# Designing a minibinder for a Moorena PepSY-like protein

The target is the beta-lactamase-inhibitor-like PepSY-like domain-containing protein from Moorena.

Target sequence: MEMSLLRKFSLTLVSFLALSLPAGKGFAQSFGGIYQEISISEVPAPAITAATVAAGVSPTDAAIEIGADGKLIYGLSGQNSQGNRFEVDVNAIGEIQQVEEEIDQSQVPPPVLKGLRVWLPDFQPTVIRRSVRATDVIYEFNGKDVQGNNLQIEMPSKGGRLILFTY

Starting binder: MPDSIIIMSEKSDFILDIELDEDGDPASLYAYKKDENGEYSFFPPLEGIEFEFDVNASLSEILEQYNILSEELEELAEELQ

Backbone model:
């Protein structure tokens, strides 16, 4: 079992703020909700089925988190047939919230990568993920700032919000 | 081109939201504060604080400005208590 802060943060990162934000009403998830690794056998069958279809393989690891709205989300993860880490976030009835996959920089659309370099010319990510959500594809970049703090950047594939999170 | 830039930190209760105009220039700045329950709400006292936020600066400069502003907002929030 890996105890890396970055891995746990990836599984529990809130990509949205609470609806109380006037301009950010689509921001959604709080940090600090309950996050708990669970056995795959404890996951509802519809969630497993949906994740397996989305990832193309059966997930091998599961976690559950409770968002700010009190709803359960299952984080079902594993390694796909290409050897890349994936996670499918899905509710108990099989509705997918997002599909994440670790990718190489060559898999980042050129406009997104150019945007990252324009806004953050000094940032050199060490891990890149693609997150497919209902209405957008988000590219997540993890690395360190010059002071050694962890930094996560979310770049939208079009319009939307660029998010800088330090931890 | 994003519509806004959101900056947040595990070490601060404040989130800054910088809305961009069609040319990509900063048009509006909002602050949101985390309460004791972990929920964020709009922090209106920002109006009394002047600051410049250069989104074209280097990453370290952007994060330094965020840290400075967050500390000032924390001090203001304590004074309003």
């Amino acid at each position: 079992m890996e105890m890396s802060l970055l891995r746990k943060f990836s599984l529990t990162l809130v990509s949205f703020l609470a609806l109380s934000l006037p301009a950010g009403k689509g921001f959604a998830q709080s940090f600090g909700g309950i996050y708990q690794e669970i056995s795959i056998s404890e996951v509802p069958a519809p969630a497993i089925t949906a994740a397996t279809v989305a990832a193309g393989v059966s997930p091998t690891d599961a976690a559950i988190e409770i968002g700010a709205d009190g709803k359960l989300i299952y984080g079902l993860s594993g390694q796909n047939s290409q050897g890349n880490r994936f996670e499918v976030d899905v509710n108990a009835i099989g509705e997918i919230q997002q599909v994440e996959e670790e990718i190489d920089q060559s898999q980042v659309p050129p406009p997104v990568l150019k945007g990252l370099r324009v806004w953050l010319p000094d940032f050199q990510p060490t891990v890149i993920r693609r997150s497919v959500r209902a209405t957008d594809v988000i590219y997540e970049f993890n690395g360190k700032d010059v002071q050694g703090n962890n930094l996560q950047i979310e770049m939208p594939s079009k319009g939307g919000r660029l998010i800088l999170f330090t931890y | 081109m994003p519509d806004s830039i959101i900056i947040m930190s595990e070490k601060s209760d404040f989130i800054l939201d910088i809305e961009l105009d069609e040319d990509g220039d900063p048009a509006s700045l909002y602050a949101y504060k985390k309460d004791e329950n972990g929920e964020y709400s709009f922090f209106p006292p920002l109006e009394g604080i002047e600051f410049e936020f250069d989104v074209n600066a280097s990453l370290s400069e952007i994060l330094e400005q965020y840290n400075i502003l967050s500390e000032e907002l924390e001090e203001l929030a304590e004074e309003l208590q």

All structures and binding outcomes here are computed predictions, not measurements.

Design 1. The starting binder gets S to F at position 9 and L to I at position 59, and the modelled interaction becomes far weaker. Originally, binder S9 hydrogen-bonds to target T166, while binder L59 rests against target L120, F123 and L151. Phenylalanine cannot make that side-chain bond, but the new complex has no reliable predicted structure, so the cause is uncertain. Both substitutions are dropped.

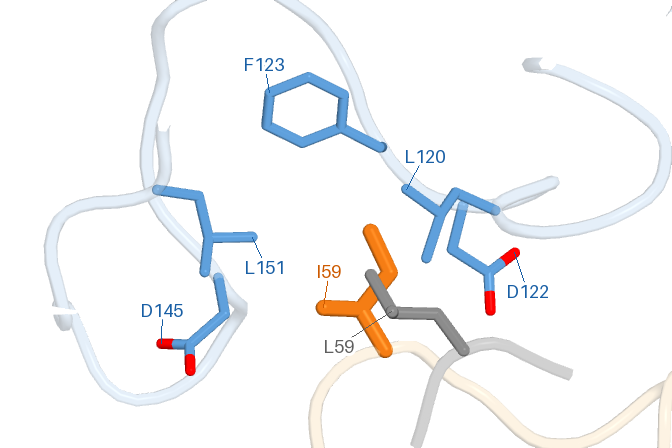
L to I at position 59, with the old side chain gray, the new one orange, and target L120, D122, F123, D145 and L151 blue. The close-ups each come from a single predicted structure, whose polar contacts are dashed; the text counts only contacts that most of the models share.

Design 2. With P to I at position 2, Y to F at position 32 and F to E at position 42, the modelled interaction gets stronger. In the binder's opening loop, proline touches only target L162, whereas isoleucine also reaches W119 and P156, plausibly covering more hydrophobic surface. The other two positions make no lasting contact. This becomes the best design so far.

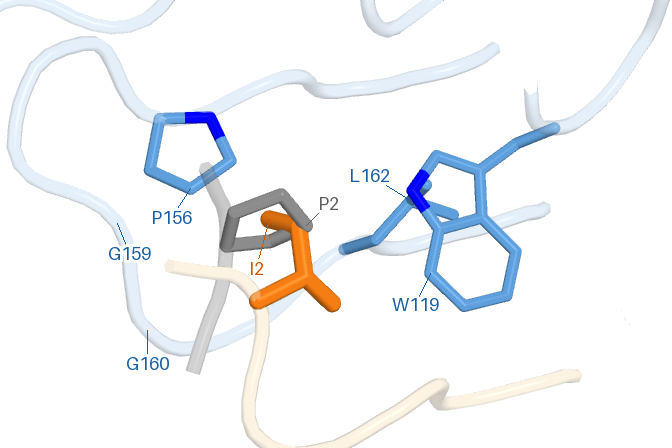
P to I at position 2, with target W119, P156 and L162.

Design 3. F to M at position 43 and E to R at position 52 leave predicted binding about the same. Neither loop position engages the target consistently before or after, which may be why even a charge reversal is tolerated. Design 2 stays.

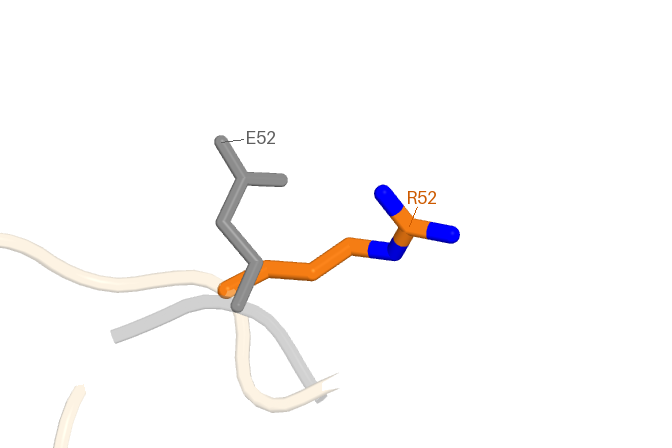
E to R at position 52, with no target residue near enough to show.

Design 4. Combining S to Y at position 9, G to V at position 24 and P to S at position 26 is expected to give a weaker binder. Tyrosine, on the binder's first strand, lies against target T166 without serine's hydrogen bond. Binder position 24 loses a faint contact with target W119, and position 26 stays uninvolved. The missing bond is a plausible cause, though it is not isolated.

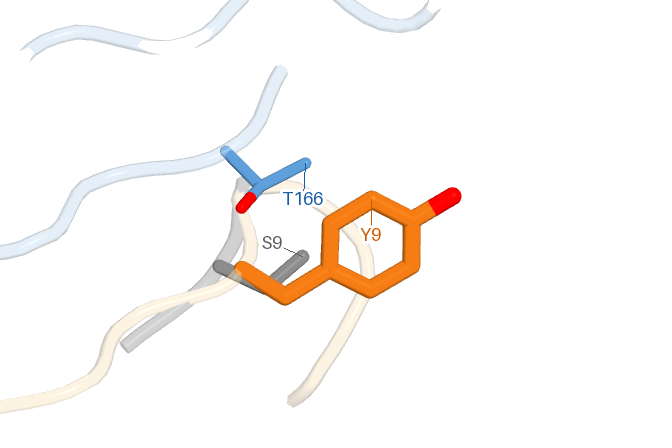
S to Y at position 9, with target T166.

Design 5. After E to T at position 42 and L to K at position 59, the modelled interaction is essentially unchanged. Lysine, in the binder's helix, gives up leucine's contacts around target L120 and F123 and meets W119, while threonine grazes target L13. The binder shifts, bringing its I62 against target W119 and its L63 against target L164, which may compensate. Neither substitution is kept.

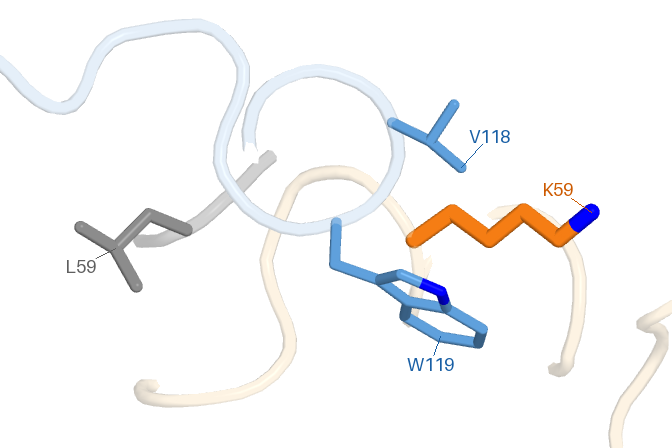
L to K at position 59, with target V118 and W119.

Design 6. F to Y at position 32 and E to F at position 42 restore two starting residues, and predicted binding holds level. Tyrosine now touches target F16 and L19, and phenylalanine target L13, without evident benefit. Only I2 distinguishes this binder from the start, so isoleucine probably accounts for the gain in design 2, which remains the best design so far.

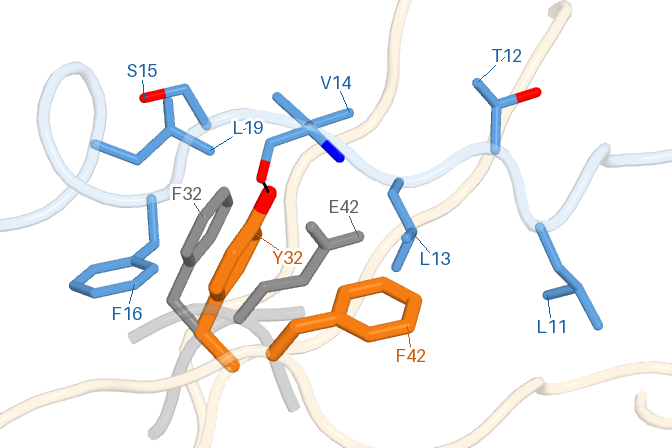
F to Y at position 32 and E to F at position 42, with target L13, F16 and L19.

Design 7. I to M at position 2 and I to Y at position 6 make the modelled interaction weaker. Methionine keeps target L162 but loses W119 and P156. Tyrosine preserves the first strand's backbone bonds, adding a contact with target L21 and a hydrogen bond to target R161. The lost packing may outweigh these additions, or tyrosine may itself fit less well.

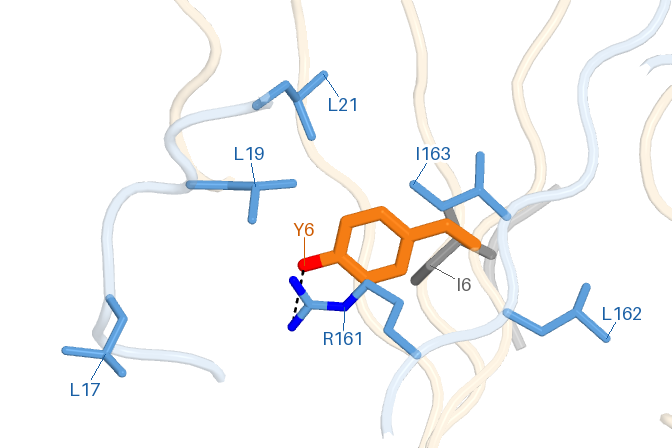
I to Y at position 6, with target L21, R161, L162 and I163.

Design 8. With I to W at position 7 and L to M at position 63, the design is expected to bind about as well. Tryptophan meets target L164 just as isoleucine does, so its bulk finds no new partner. Methionine trades leucine's contacts with target D145, L151 and T166 for a light brush with D145, apparently at little cost. Design 2 stays.

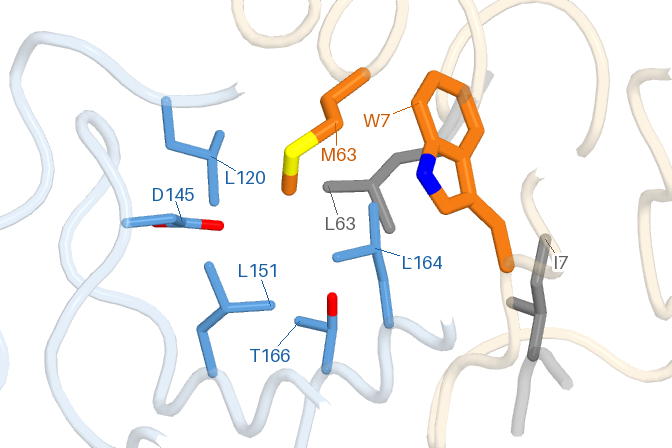
L to M at position 63 and I to W at position 7, with target D145, L151, L164 and T166.

Design 9. The substitutions are P to Y at position 26, E to M at position 52 and F to L at position 53, and the modelled interaction weakens. None of these loop positions has a persistent target contact in either form. Binder L59 loses its backbone bond to target D122, but that also happens in neutral designs, so the contacts do not explain the result.

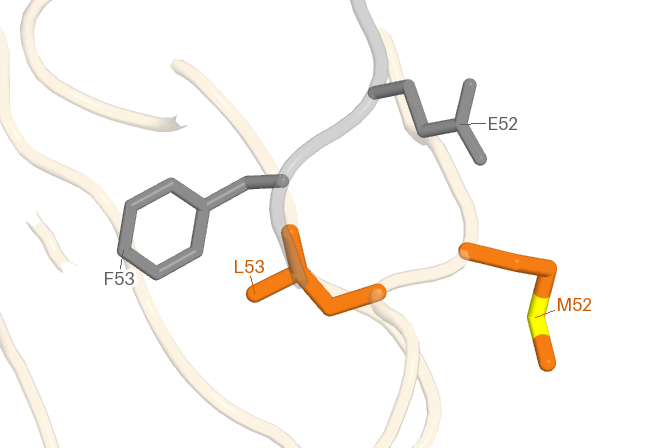
E to M at position 52 and F to L at position 53, with no target residue close enough to draw.

Design 10. I to V at position 7, I to V at position 49 and F to I at position 53 make little difference to predicted binding. The binder's shorter V7 scarcely reaches target L164, but its I5 picks up that contact, perhaps compensating. Binder V49 skims target L5, and position 53 stays uninvolved. None is carried forward.

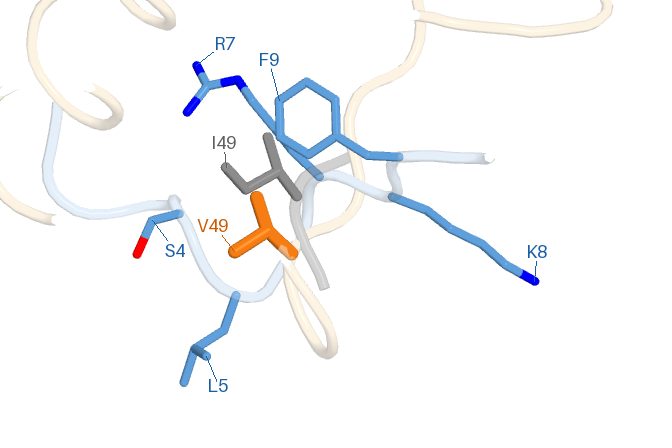
I to V at position 49, with target L5 and F9.

Design 11. Following E to I at position 19 and Y to M at position 40, the modelled interaction is about as strong as before. Isoleucine gains a contact with target A23. Methionine retains target F31 and adds packing and a backbone hydrogen bond with target Q29. These extra contacts bring no clear advantage, and design 2 stays.

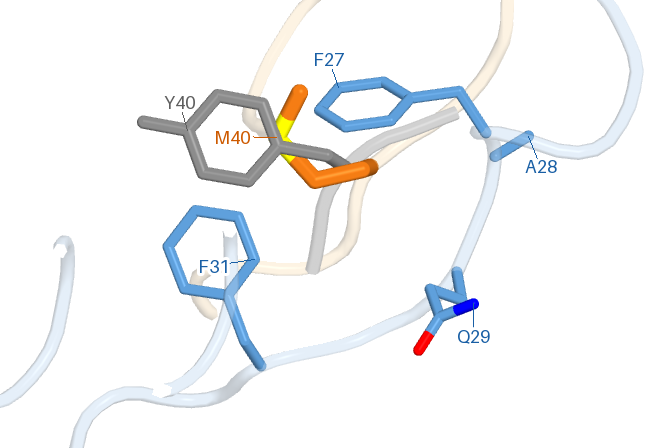
Y to M at position 40, with target Q29 and F31.

Design 12. Carrying M to D at position 1 and S to D at position 60, this design is expected to be a stronger binder. Position 1 keeps its backbone bond to target G160. In the helix, serine only grazes target D122 and V146, whereas aspartate settles against V146. That closer fit or the added negative charge may help, but neither substitution is tested alone. This is now the best design so far.

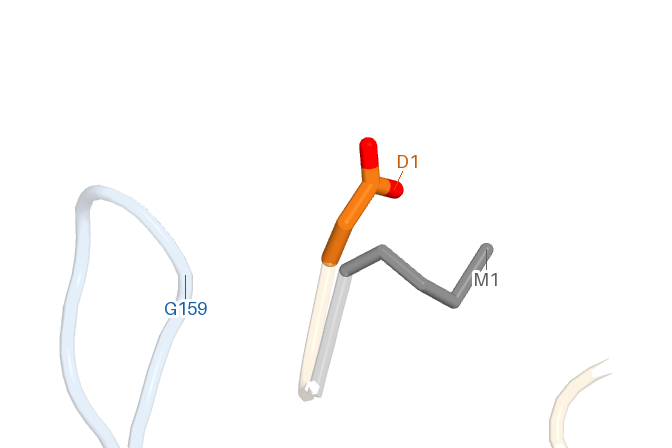
M to D at position 1, with target G159.

Design 13. L to V at position 59 and L to I at position 69 leave the modelled interaction roughly unchanged. The smaller valine keeps target L120 but loses F123 and L151, suggesting that leucine's full reach is dispensable. Position 69 makes no regular contact either way. Design 12 stays.

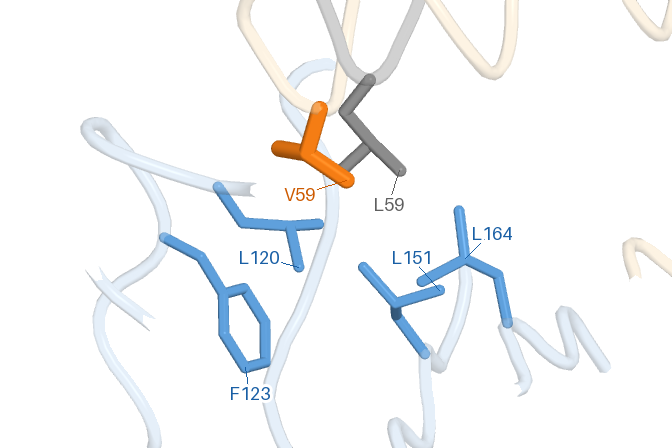
L to V at position 59, with target L120, F123 and L151.

Design 14. With I to S at position 2 and I to Y at position 6, a far weaker binder is expected. Small, polar serine loses target W119, P156 and L162. Tyrosine only brushes the target strand, without position 6's backbone bonds to target L162 and L164, and binder D1 and D3 lose theirs to target G160. The same tyrosine keeps its backbone bonds in design 7, so a hydrophobic residue at position 2 may help anchor the pairing.

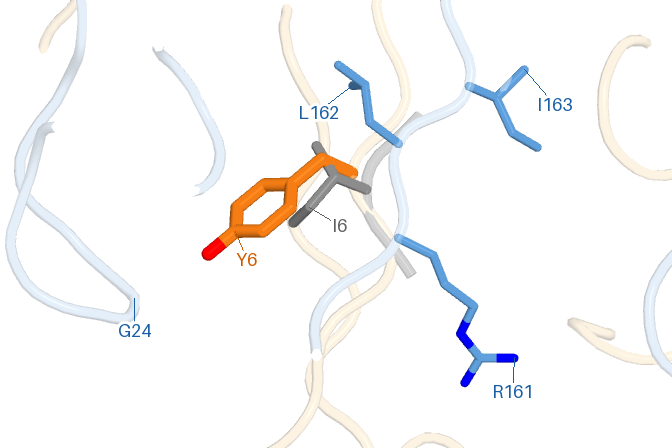
I to Y at position 6, with target R161, L162 and I163.

Design 15. I to F at position 15 and L to K at position 63 weaken the modelled interaction. Lysine stays against target T166, adding a hydrogen bond to it and a salt bridge to target D145. However, position 15 on the second strand loses target F31, and binder I2, I5 and L59 each shed some packing. The polar gains may not repay those hydrophobic losses.

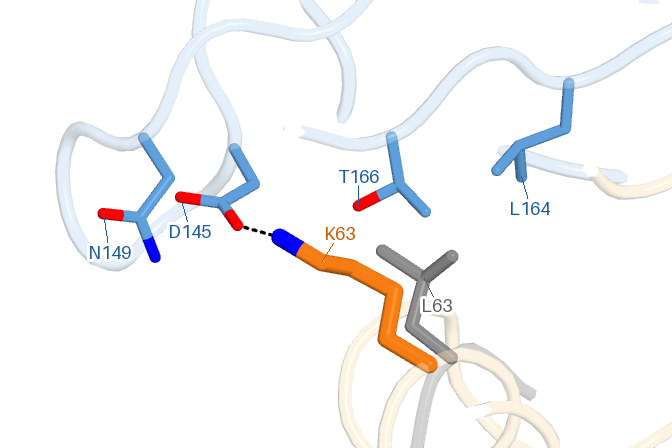
L to K at position 63, with target D145 and T166.

Design 16. Pairing L to V at position 59 with I to E at position 68 makes the modelled interaction stronger. Valine keeps target L120 and F123, loses L151, and gains packing and a backbone hydrogen bond with target D122. Binder D60 bonds to the backbone of target V146, despite nearing the like-charged D122. Position 68 has no steady contact, yet valine brings no gain in design 13, so glutamate may help indirectly, perhaps through helix placement. Both substitutions are kept.

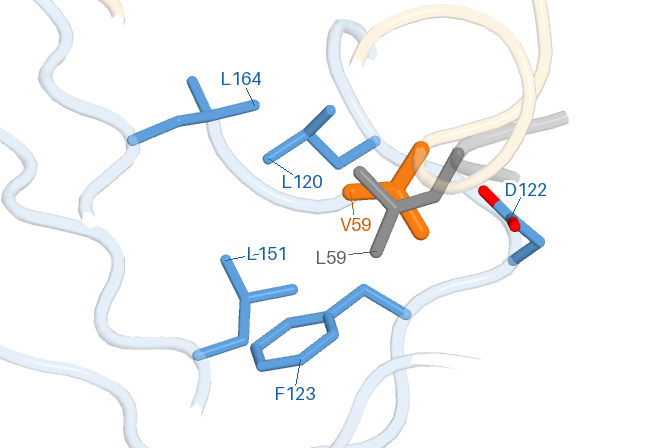
L to V at position 59, with target L120, D122 and F123.

Design 17. S to D at position 9 and I to D at position 49 leave predicted binding about level. Aspartate preserves serine's hydrogen bond to target T166, consistent with a small polar residue suiting this spot. Position 49 loses only a marginal contact with target F9. Neither substitution is kept.

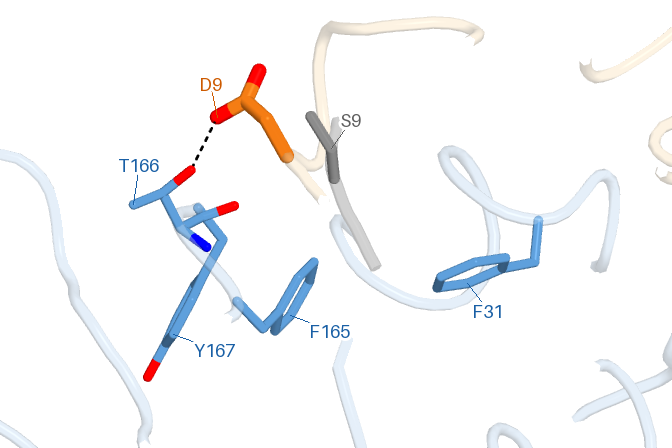
S to D at position 9, with target F165, T166 and Y167.

Design 16 is the best overall, with a confidently modelled interface, and is expected to be a far stronger binder than the start. It carries the new residues D1, I2, F32, E42, V59, D60 and E68.

Final binder: DIDSIIIMSEKSDFILDIELDEDGDPASLYAFKKDENGEYSEFPPLEGIEFEFDVNASVDEILEQYNELSEELEELAEELQ

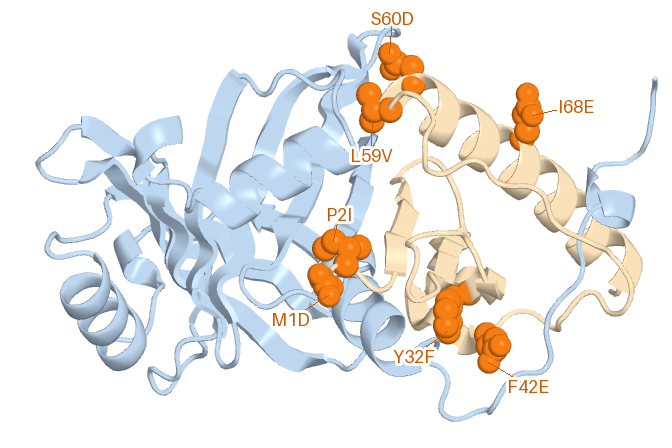
The final complex, with the target pale blue, the binder pale orange and side chains that differ from the start as orange spheres.

For this target, the predictions favor a binder whose residues 1 to 10 pair, backbone to backbone, along target G160 to T166. The best-supported side-chain choice is isoleucine at position 2, against target W119, P156 and L162. Binder I5, I6 and M8 add hydrophobic packing along the strand, and position 9 suits a small hydrogen-bonding residue, serine or aspartate, facing target T166.

In the helix, the favored combination places valine at position 59 against target L120 and F123, aspartate at 60 beside target V146, and leucine at 63 against target L151 and T166, with glutamate at 68 off the interface. Positions 7 and 59 tolerate some variety.

The predictions argue against methionine or serine at position 2 and aromatic residues at positions 6 and 9, although each appears only alongside other substitutions. They also caution against trading hydrophobic packing for an extra hydrogen bond or salt bridge.